User: The target is tRNA (cytidine(56)-2'-O)-methyltransferase from Methanothermobacter thermautotrophicus.

Target sequence: MDVKVLRLGHRPSRDARITTHVCLTARAFGASEVILSGEEDPKLMEGVEDVVRRWGGPFSVVYRRNWQGVIDSWKKDGGEVIHLTMYGLPARDVVPGIMDNGKDKLIVVGGARVPGKVYSLADYNVGVTNQPHSEVSSLAVFMHMLLDGAEFDLKFEDARIEVIPQARGKMLREIDDGD

Starting 77-residue minibinder: GWWFETAAEVEEEYIEYRAYLLEQLAAAQIDYKKNKGTAEGKEDLDYLKNLKKEIPDAYPDYLEELAQAKALEAAAQ

Here is the predicted structure of the unmutated complex.
Amino acid sequence: MDVKVLRLGHRPSRDARITTHVCLTARAFGASEVILSGEEDPKLMEGVEDVVRRWGGPFSVVYRRNWQGVIDSWKKDGGEVIHLTMYGLPARDVVPGIMDNGKDKLIVVGGARVPGKVYSLADYNVGVTNQPHSEVSSLAVFMHMLLDGAEFDLKFEDARIEVIPQARGKMLREIDDGD
Amino acid sequence: GWWFETAAEVEEEYIEYRAYLLEQLAAAQIDYKKNKGTAEGKEDLDYLKNLKKEIPDAYPDYLEELAQAKALEAAAQ
Repeated sequence: MDVKVLRLGHRPSRDARITTHVCLTARAFGASEVILSGEEDPKLMEGVEDVVRRWGGPFSVVYRRNWQGVIDSWKKDGGEVIHLTMYGLPARDVVPGIMDNGKDKLIVVGGARVPGKVYSLADYNVGVTNQPHSEVSSLAVFMHMLLDGAEFDLKFEDARIEVIPQARGKMLREIDDGD
Repeated sequence: GWWFETAAEVEEEYIEYRAYLLEQLAAAQIDYKKNKGTAEGKEDLDYLKNLKKEIPDAYPDYLEELAQAKALEAAAQ
């Protein structure tokens, strides 16, 4: 099952931090790609690509202004579209029906406002919870529910650094990719 | 305070969103002229058609949200 994230309405002047966290969360929890829509942000994209070069992949960040074209193509290819919104049906009621159906998932997250058409284009509008919080926390919890903890066993290819978990303190290991 | 958007915040957010859509309209028109006759130009045109509908459609949604915010503010006073 492939998982991608479509981030709607990105604006560099106000969303740089939150959209960076969307990208890093998507990668860490097992998505293959984030597709950015809204305003172009090559500086943000380079920063995310630098994380992938150092911490491993495969993972990519790409830009597509035509977000509806992304959704239409995804559905045409047999995938499902899940819009994360506080107004959606509870994730506990939706995820059991989609987690094992073999379809690739496009997770759509927006900022303060998204085009109303997103609600009708999505196959599922899902709330994680129905309380106000952030698209980053919604994404992380939804992906955990979708993957049922398999994301904790992910290995990142071509990583140059990795964390060695410690009960106390910090430890990093550098990985020599040539020698 | 209360954990909800105020009417002023709803209005400010709509004004910013409309400005964003108008900026996207201008940017997509430039891209379409540059890419006309290509697959990229077709994507630009599809985006433009949908955006021209989204711009007026955002206003009724805003009015509904504004009314809800005003009702919540009145109930909180």

Where does the binder sit?

Expert: Its two helices lie across a loop-rich site that includes target Arg11, Gly38, Glu39, Arg65, Asn66 and Arg113. All structures and binding effects here are computed, and none has been tested experimentally. Each round compares binder mutations with the parent sequence, the best design so far.

User: What does Tyr17→Glu + Ala28→Val do?

Expert: The pair is predicted to be very harmful. In helix 1, Glu17 only grazes target Arg113, where tyrosine rested. Val28 sits closer against target Arg65, but binder Gln24 and Glu43 lose polar contacts with target Arg64 to Asn66. Neither mutation can be blamed alone.

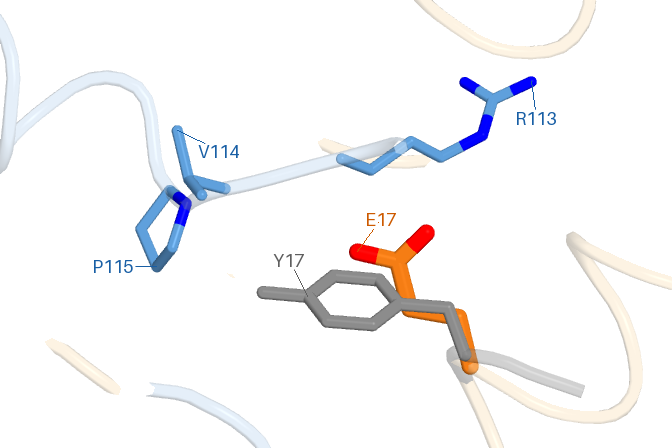
Tyr17→Glu beside target Arg113, with the old side chain gray, the new one orange and target residues blue. The close-ups each come from a single predicted structure, whose polar contacts are dashed; a bond that most other predictions lack is treated as absent in the text.

User: And Tyr20→Phe + Asp46→Glu?

Expert: This is predicted to be neutral, so the parent sequence stays. Without its hydroxyl, the helix 1 ring still meets target Arg11, Gly38 and Glu39, and adds Gly9. Position 46, in helix 2, trades marginal contact with target Asn66 for marginal contact with Gln68.

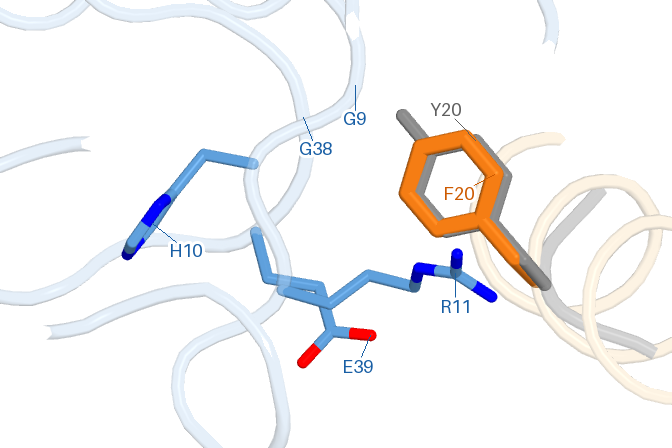
Tyr20→Phe near target Gly9, Arg11 and Glu39.

User: What about Glu43→Ser + Glu54→Ile?

Expert: These helix 2 mutations are predicted to be deleterious, with some doubt. Ser43 keeps the hydrogen bonds to target Asn66 but loses the salt bridge to Arg64, a possible cost. Ile54 lies against target Pro115, as glutamate did.

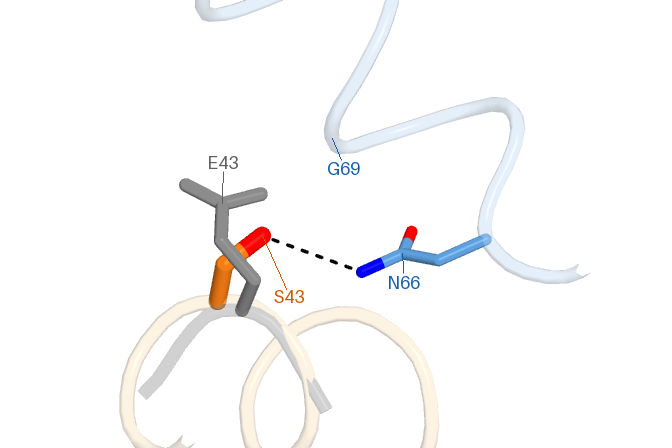
Glu43→Ser near target Asn66 and Gly69, with the old binder overlaid on the new pose.

User: How does Tyr20→Glu + Tyr47→Asp fare?

Expert: It is predicted to be harmless, without improving anything. Glu20 puts a negative charge beside target Glu39, while Asp47 in helix 2 exchanges aromatic packing on target Arg65 for a salt bridge. These effects may cancel, though the binder also shifts.

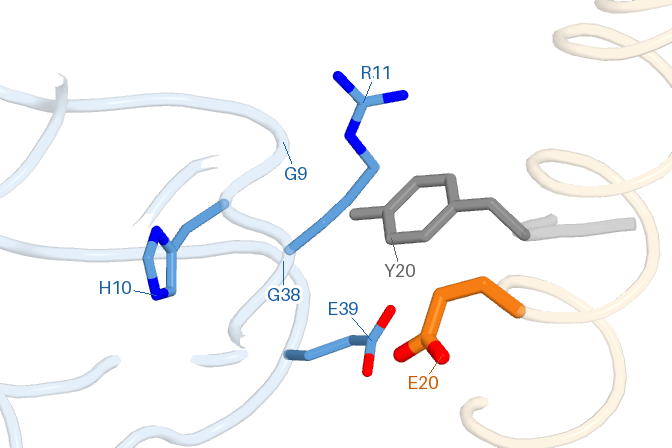
Tyr20→Glu near target Arg11 and Glu39.

User: And Phe4→Ile + Tyr20→Phe?

Expert: This pair is predicted to be beneficial and is carried forward. In the binder's N-terminal loop, Ile4 brushes target Met86 and Pro132, where phenylalanine had no stable contact. Nearby, binder Trp2 settles against target Leu84 and Thr85 and pairs backbones with His133. Phe20 again adds target Gly9. Its earlier neutral round suggests that Ile4 matters, although neither mutation is isolated.

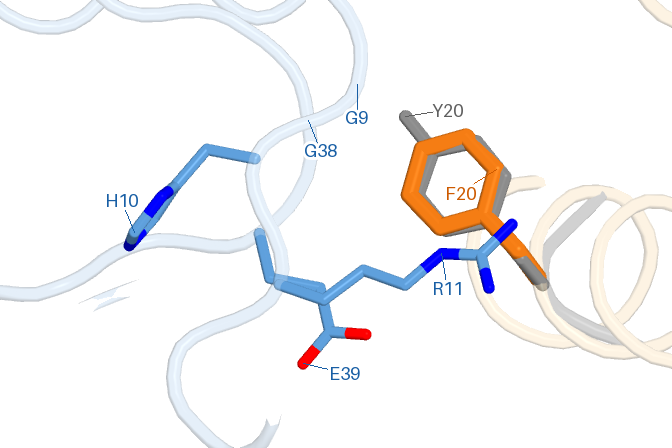
Tyr20→Phe beside target Gly9, Gly38 and Glu39.

User: What happens with Phe20→Trp + Asp46→Leu?

Expert: Together they are predicted to be harmful. Trp20 keeps the ring contacts and adds a hydrogen bond to target Glu39. However, leucine's side chain cannot make the hydrogen bond that Asp46 now forms with target Asn66, which may explain the decline.

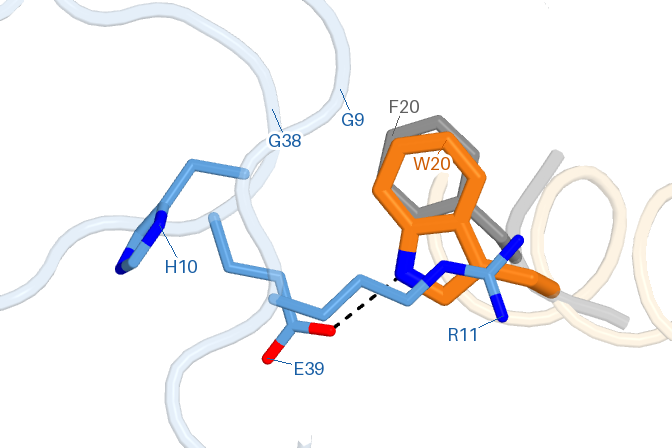
Phe20→Trp near target Arg11 and Glu39.

User: And Glu5→Met + Asp61→Glu?

Expert: They are predicted to be slightly helpful, and both join the parent sequence. Loop residue Met5 grazes target Ala112, whereas glutamate had no steady partner. In helix 2, Asp61 only skimmed target Arg113 and Gly116. Glu61 hydrogen-bonds to the Gly116 backbone, plausibly thanks to its extra methylene.

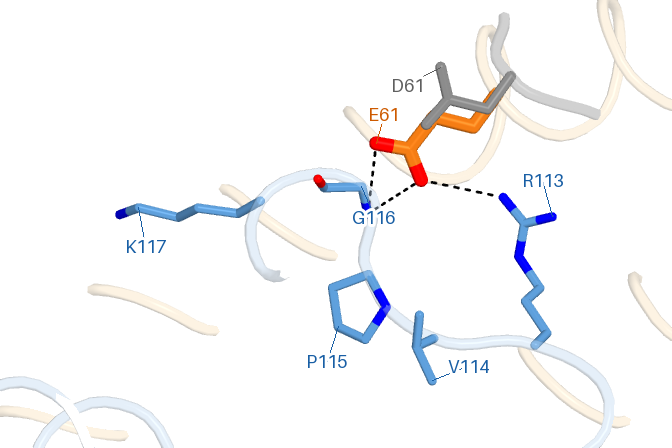
Asp61→Glu near target Arg113 and Gly116.

User: What about Glu23→Arg + Ala28→Val?

Expert: This round is predicted to be strongly deleterious. Arg23, in helix 1, turns a like-charge pairing with target Glu39 into a salt bridge, and Val28, like alanine, hardly reaches target Arg65. Losses elsewhere may outweigh the bridge: binder Phe20, Gln24 and Glu43 give up interactions with target Arg11, Arg65 and Arg64, respectively.

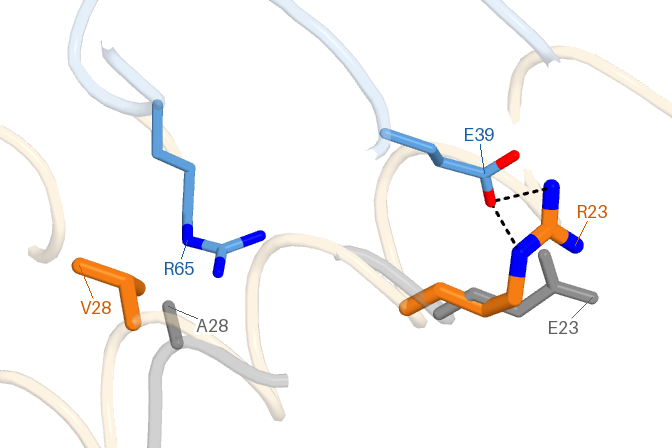
Glu23→Arg + Ala28→Val with target Glu39 and Arg65.

User: How about Ala28→Tyr + Tyr47→Asp?

Expert: The combination is predicted to be very harmful. Tyr28 leans on target Arg65, while Asp47 replaces tyrosine with a salt bridge to that arginine and a hydrogen bond to target Asn66. These local gains do not explain the result, though binder Gln24 loses its hydrogen bond to target Arg65.

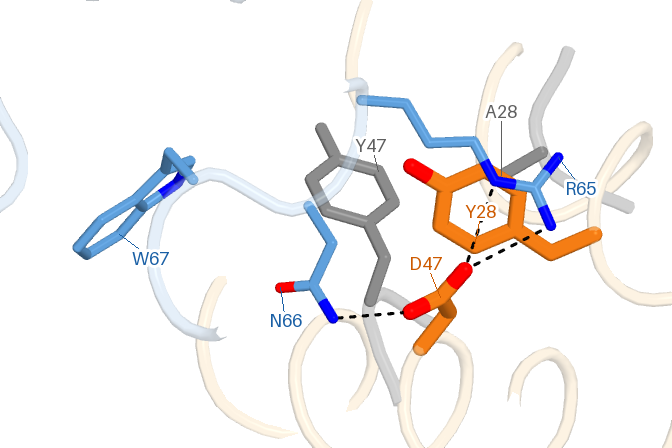
Ala28→Tyr + Tyr47→Asp with target Arg65, Asn66 and Trp67.

User: And Phe20→Trp + Lys34→Ala?

Expert: The effect is predicted to be neutral. Trp20 again adds a hydrogen bond to target Glu39, and position 34 in helix 1 has no lasting contact either way. Tryptophan thus seems tolerated, pointing toward Leu46 as the earlier liability.

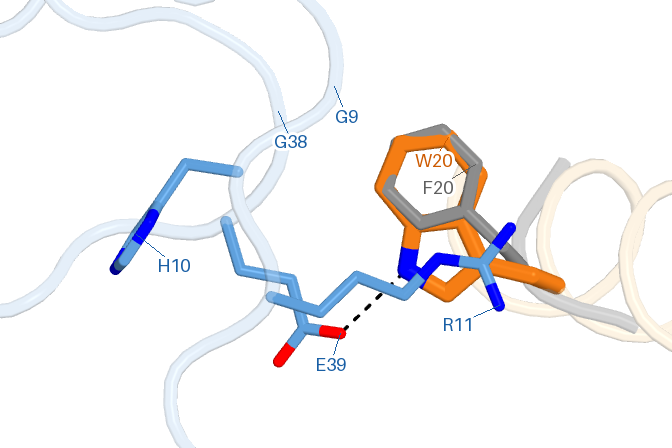
Phe20→Trp beside target Gly38 and Glu39.

User: What does Phe20→Tyr + Ala27→Trp do?

Expert: It is predicted to be highly deleterious. Tyr20 retains only target Gly38 among the ring's partners. In helix 1, Trp27 presses against target Arg65, which alanine scarcely touched, and binder Gln24 loses its hydrogen bond there. The added bulk may disturb how the helix sits.

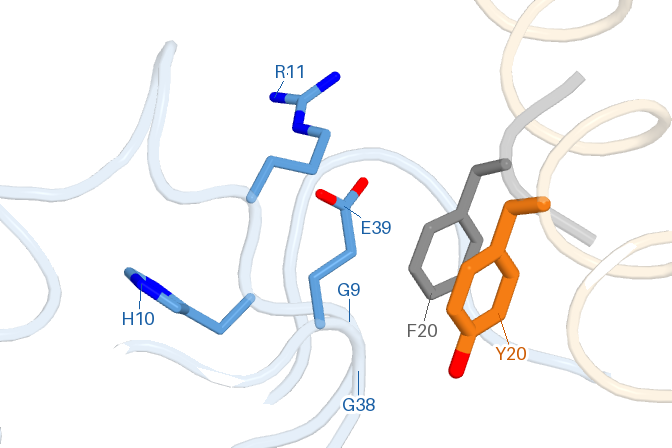
Phe20→Tyr near target Arg11 and Gly38.

User: And Glu23→Arg + Lys52→Ile?

Expert: These are predicted to be harmless but bring no gain, so neither is kept. Arg23 again replaces repulsion from target Glu39 with a salt bridge, while binder Asp46 loses its hydrogen bond to target Asn66. Position 52 in helix 2 has no stable contact before or after. Arg23 alone therefore seems unlikely to explain its earlier poor showing.

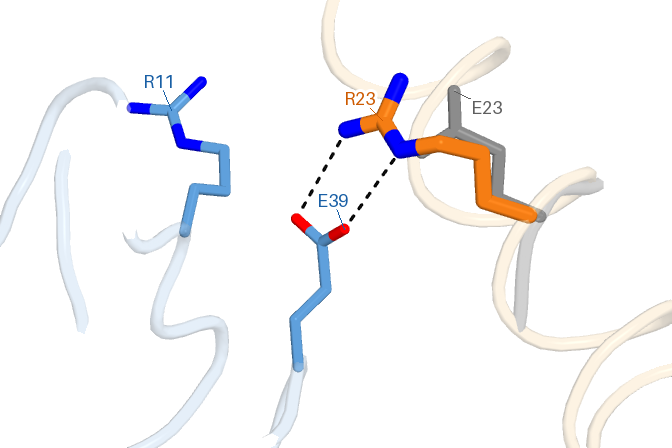
Glu23→Arg near target Arg11 and Glu39.

User: What about Tyr17→Glu + Ala28→Val on the current parent sequence?

Expert: Here the pair is predicted to be beneficial, and it is kept. Glu17 replaces ring packing with a salt bridge to target Arg113, and Val28 rests more fully against target Arg65. Binder Gly1, Trp2 and Met5 also gain contacts with target Met86, Leu84 and Ala112, respectively. The same pair is predicted to be very harmful in the starting design, so its effect depends on the intervening mutations, perhaps through how they position Glu17.

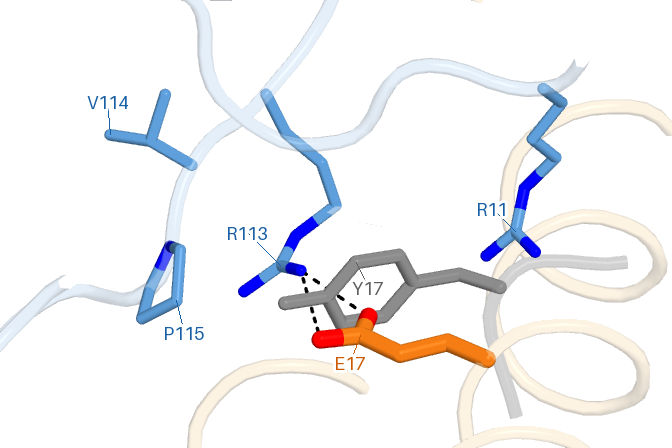
Tyr17→Glu near target Arg11 and Arg113.

User: How does Trp2→Gln + Phe20→Leu fare?

Expert: This is predicted to be very harmful. Trp2 nestles among target Leu84 to Met86, Gly127, Val128, His133 to Glu135 and Ser138. Gln2 keeps the hydrogen bonds to His133 and Ser138, but loses the one to the Leu84 backbone and much of the packing. Leu20 preserves contact with target Gly38 and Glu39, making the lost indole the likelier cause.

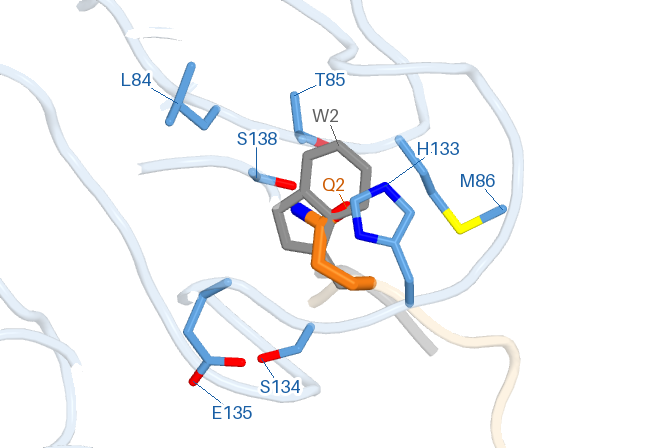
Trp2→Gln among target Leu84, His133 and Ser138.

User: And Trp2→Phe + Glu61→Asp?

Expert: The change is predicted to be severely deleterious. Phe2 touches target Met86 and Pro132 and still pairs backbones with His133, but its ring has no hydrogen-bond donor. The shorter Asp61 loses both the salt bridge to target Arg113 and the bond to Gly116, and the binder shifts. Either mutation could contribute.

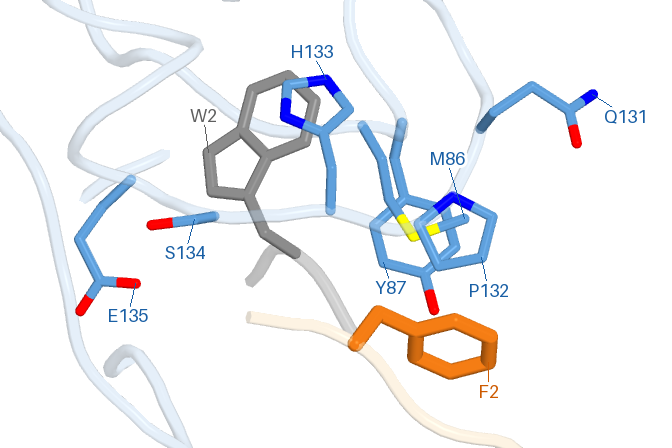
Trp2→Phe near target Met86, Pro132 and His133.

User: What about Trp2→His + Glu16→Asp?

Expert: They are predicted to be very harmful. The modeled placement is too uncertain to assign new contacts. Glu16 in helix 1 only grazed target Arg11, so losing the extensively packed Trp2 is the more plausible cause.

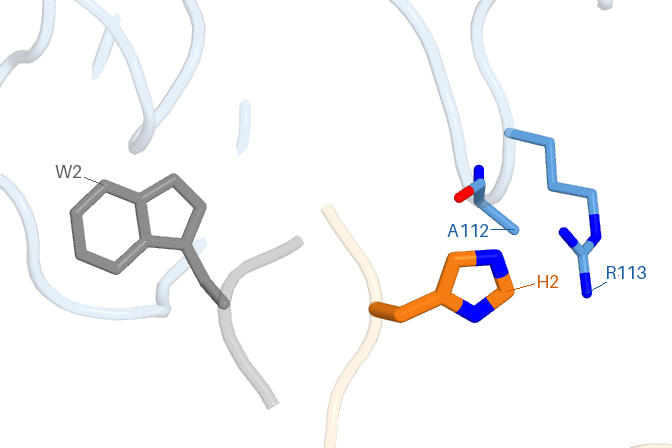
Trp2→His near target Ala112 and Arg113, with the old binder overlaid on the new pose.

User: Which design is best overall?

Expert: It carries Phe4→Ile + Glu5→Met + Tyr17→Glu + Tyr20→Phe + Ala28→Val + Asp61→Glu. It is predicted to bind far better than the start, with a confidently modeled interface.

Its sequence: GWWIMTAAEVEEEYIEERAFLLEQLAAVQIDYKKNKGTAEGKEDLDYLKNLKKEIPDAYPEYLEELAQAKALEAAAQ

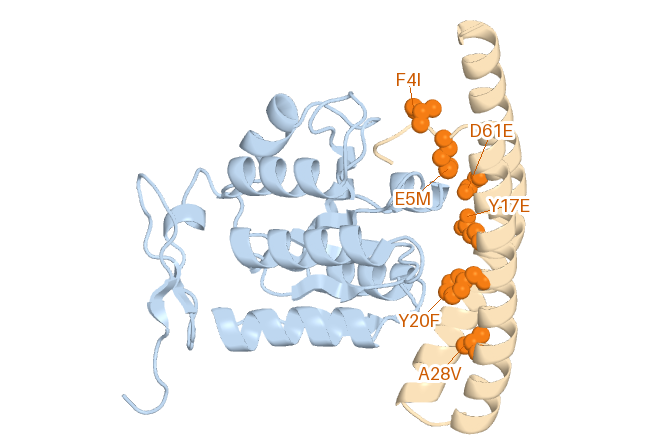
The final complex, with the target pale blue, the binder pale orange and side chains that differ from the start as orange spheres.

User: What does this target want from a binder?

Expert: The predictions favor tryptophan at binder position 2, combining broad packing with hydrogen bonds, followed by hydrophobic Trp3, Ile4 and Met5 against target Met86 and Gly111 to Arg113. They favor glutamates at 17, 61 and 65 around target Arg113, and phenylalanine at 20, although that position tolerates alternatives. Around target Arg65 and Asn66, binder Val28 and Tyr47 supply packing, while Asp31, Glu43, Asp44 and Asp46 supply salt bridges or hydrogen bonds.

The paired mutations argue against shrinking Trp2, placing large aromatics at 27 or 28, or making 46 hydrophobic. Val28 is favored only alongside Glu17 and the other retained mutations, and an extra salt bridge does not by itself guarantee better predicted binding.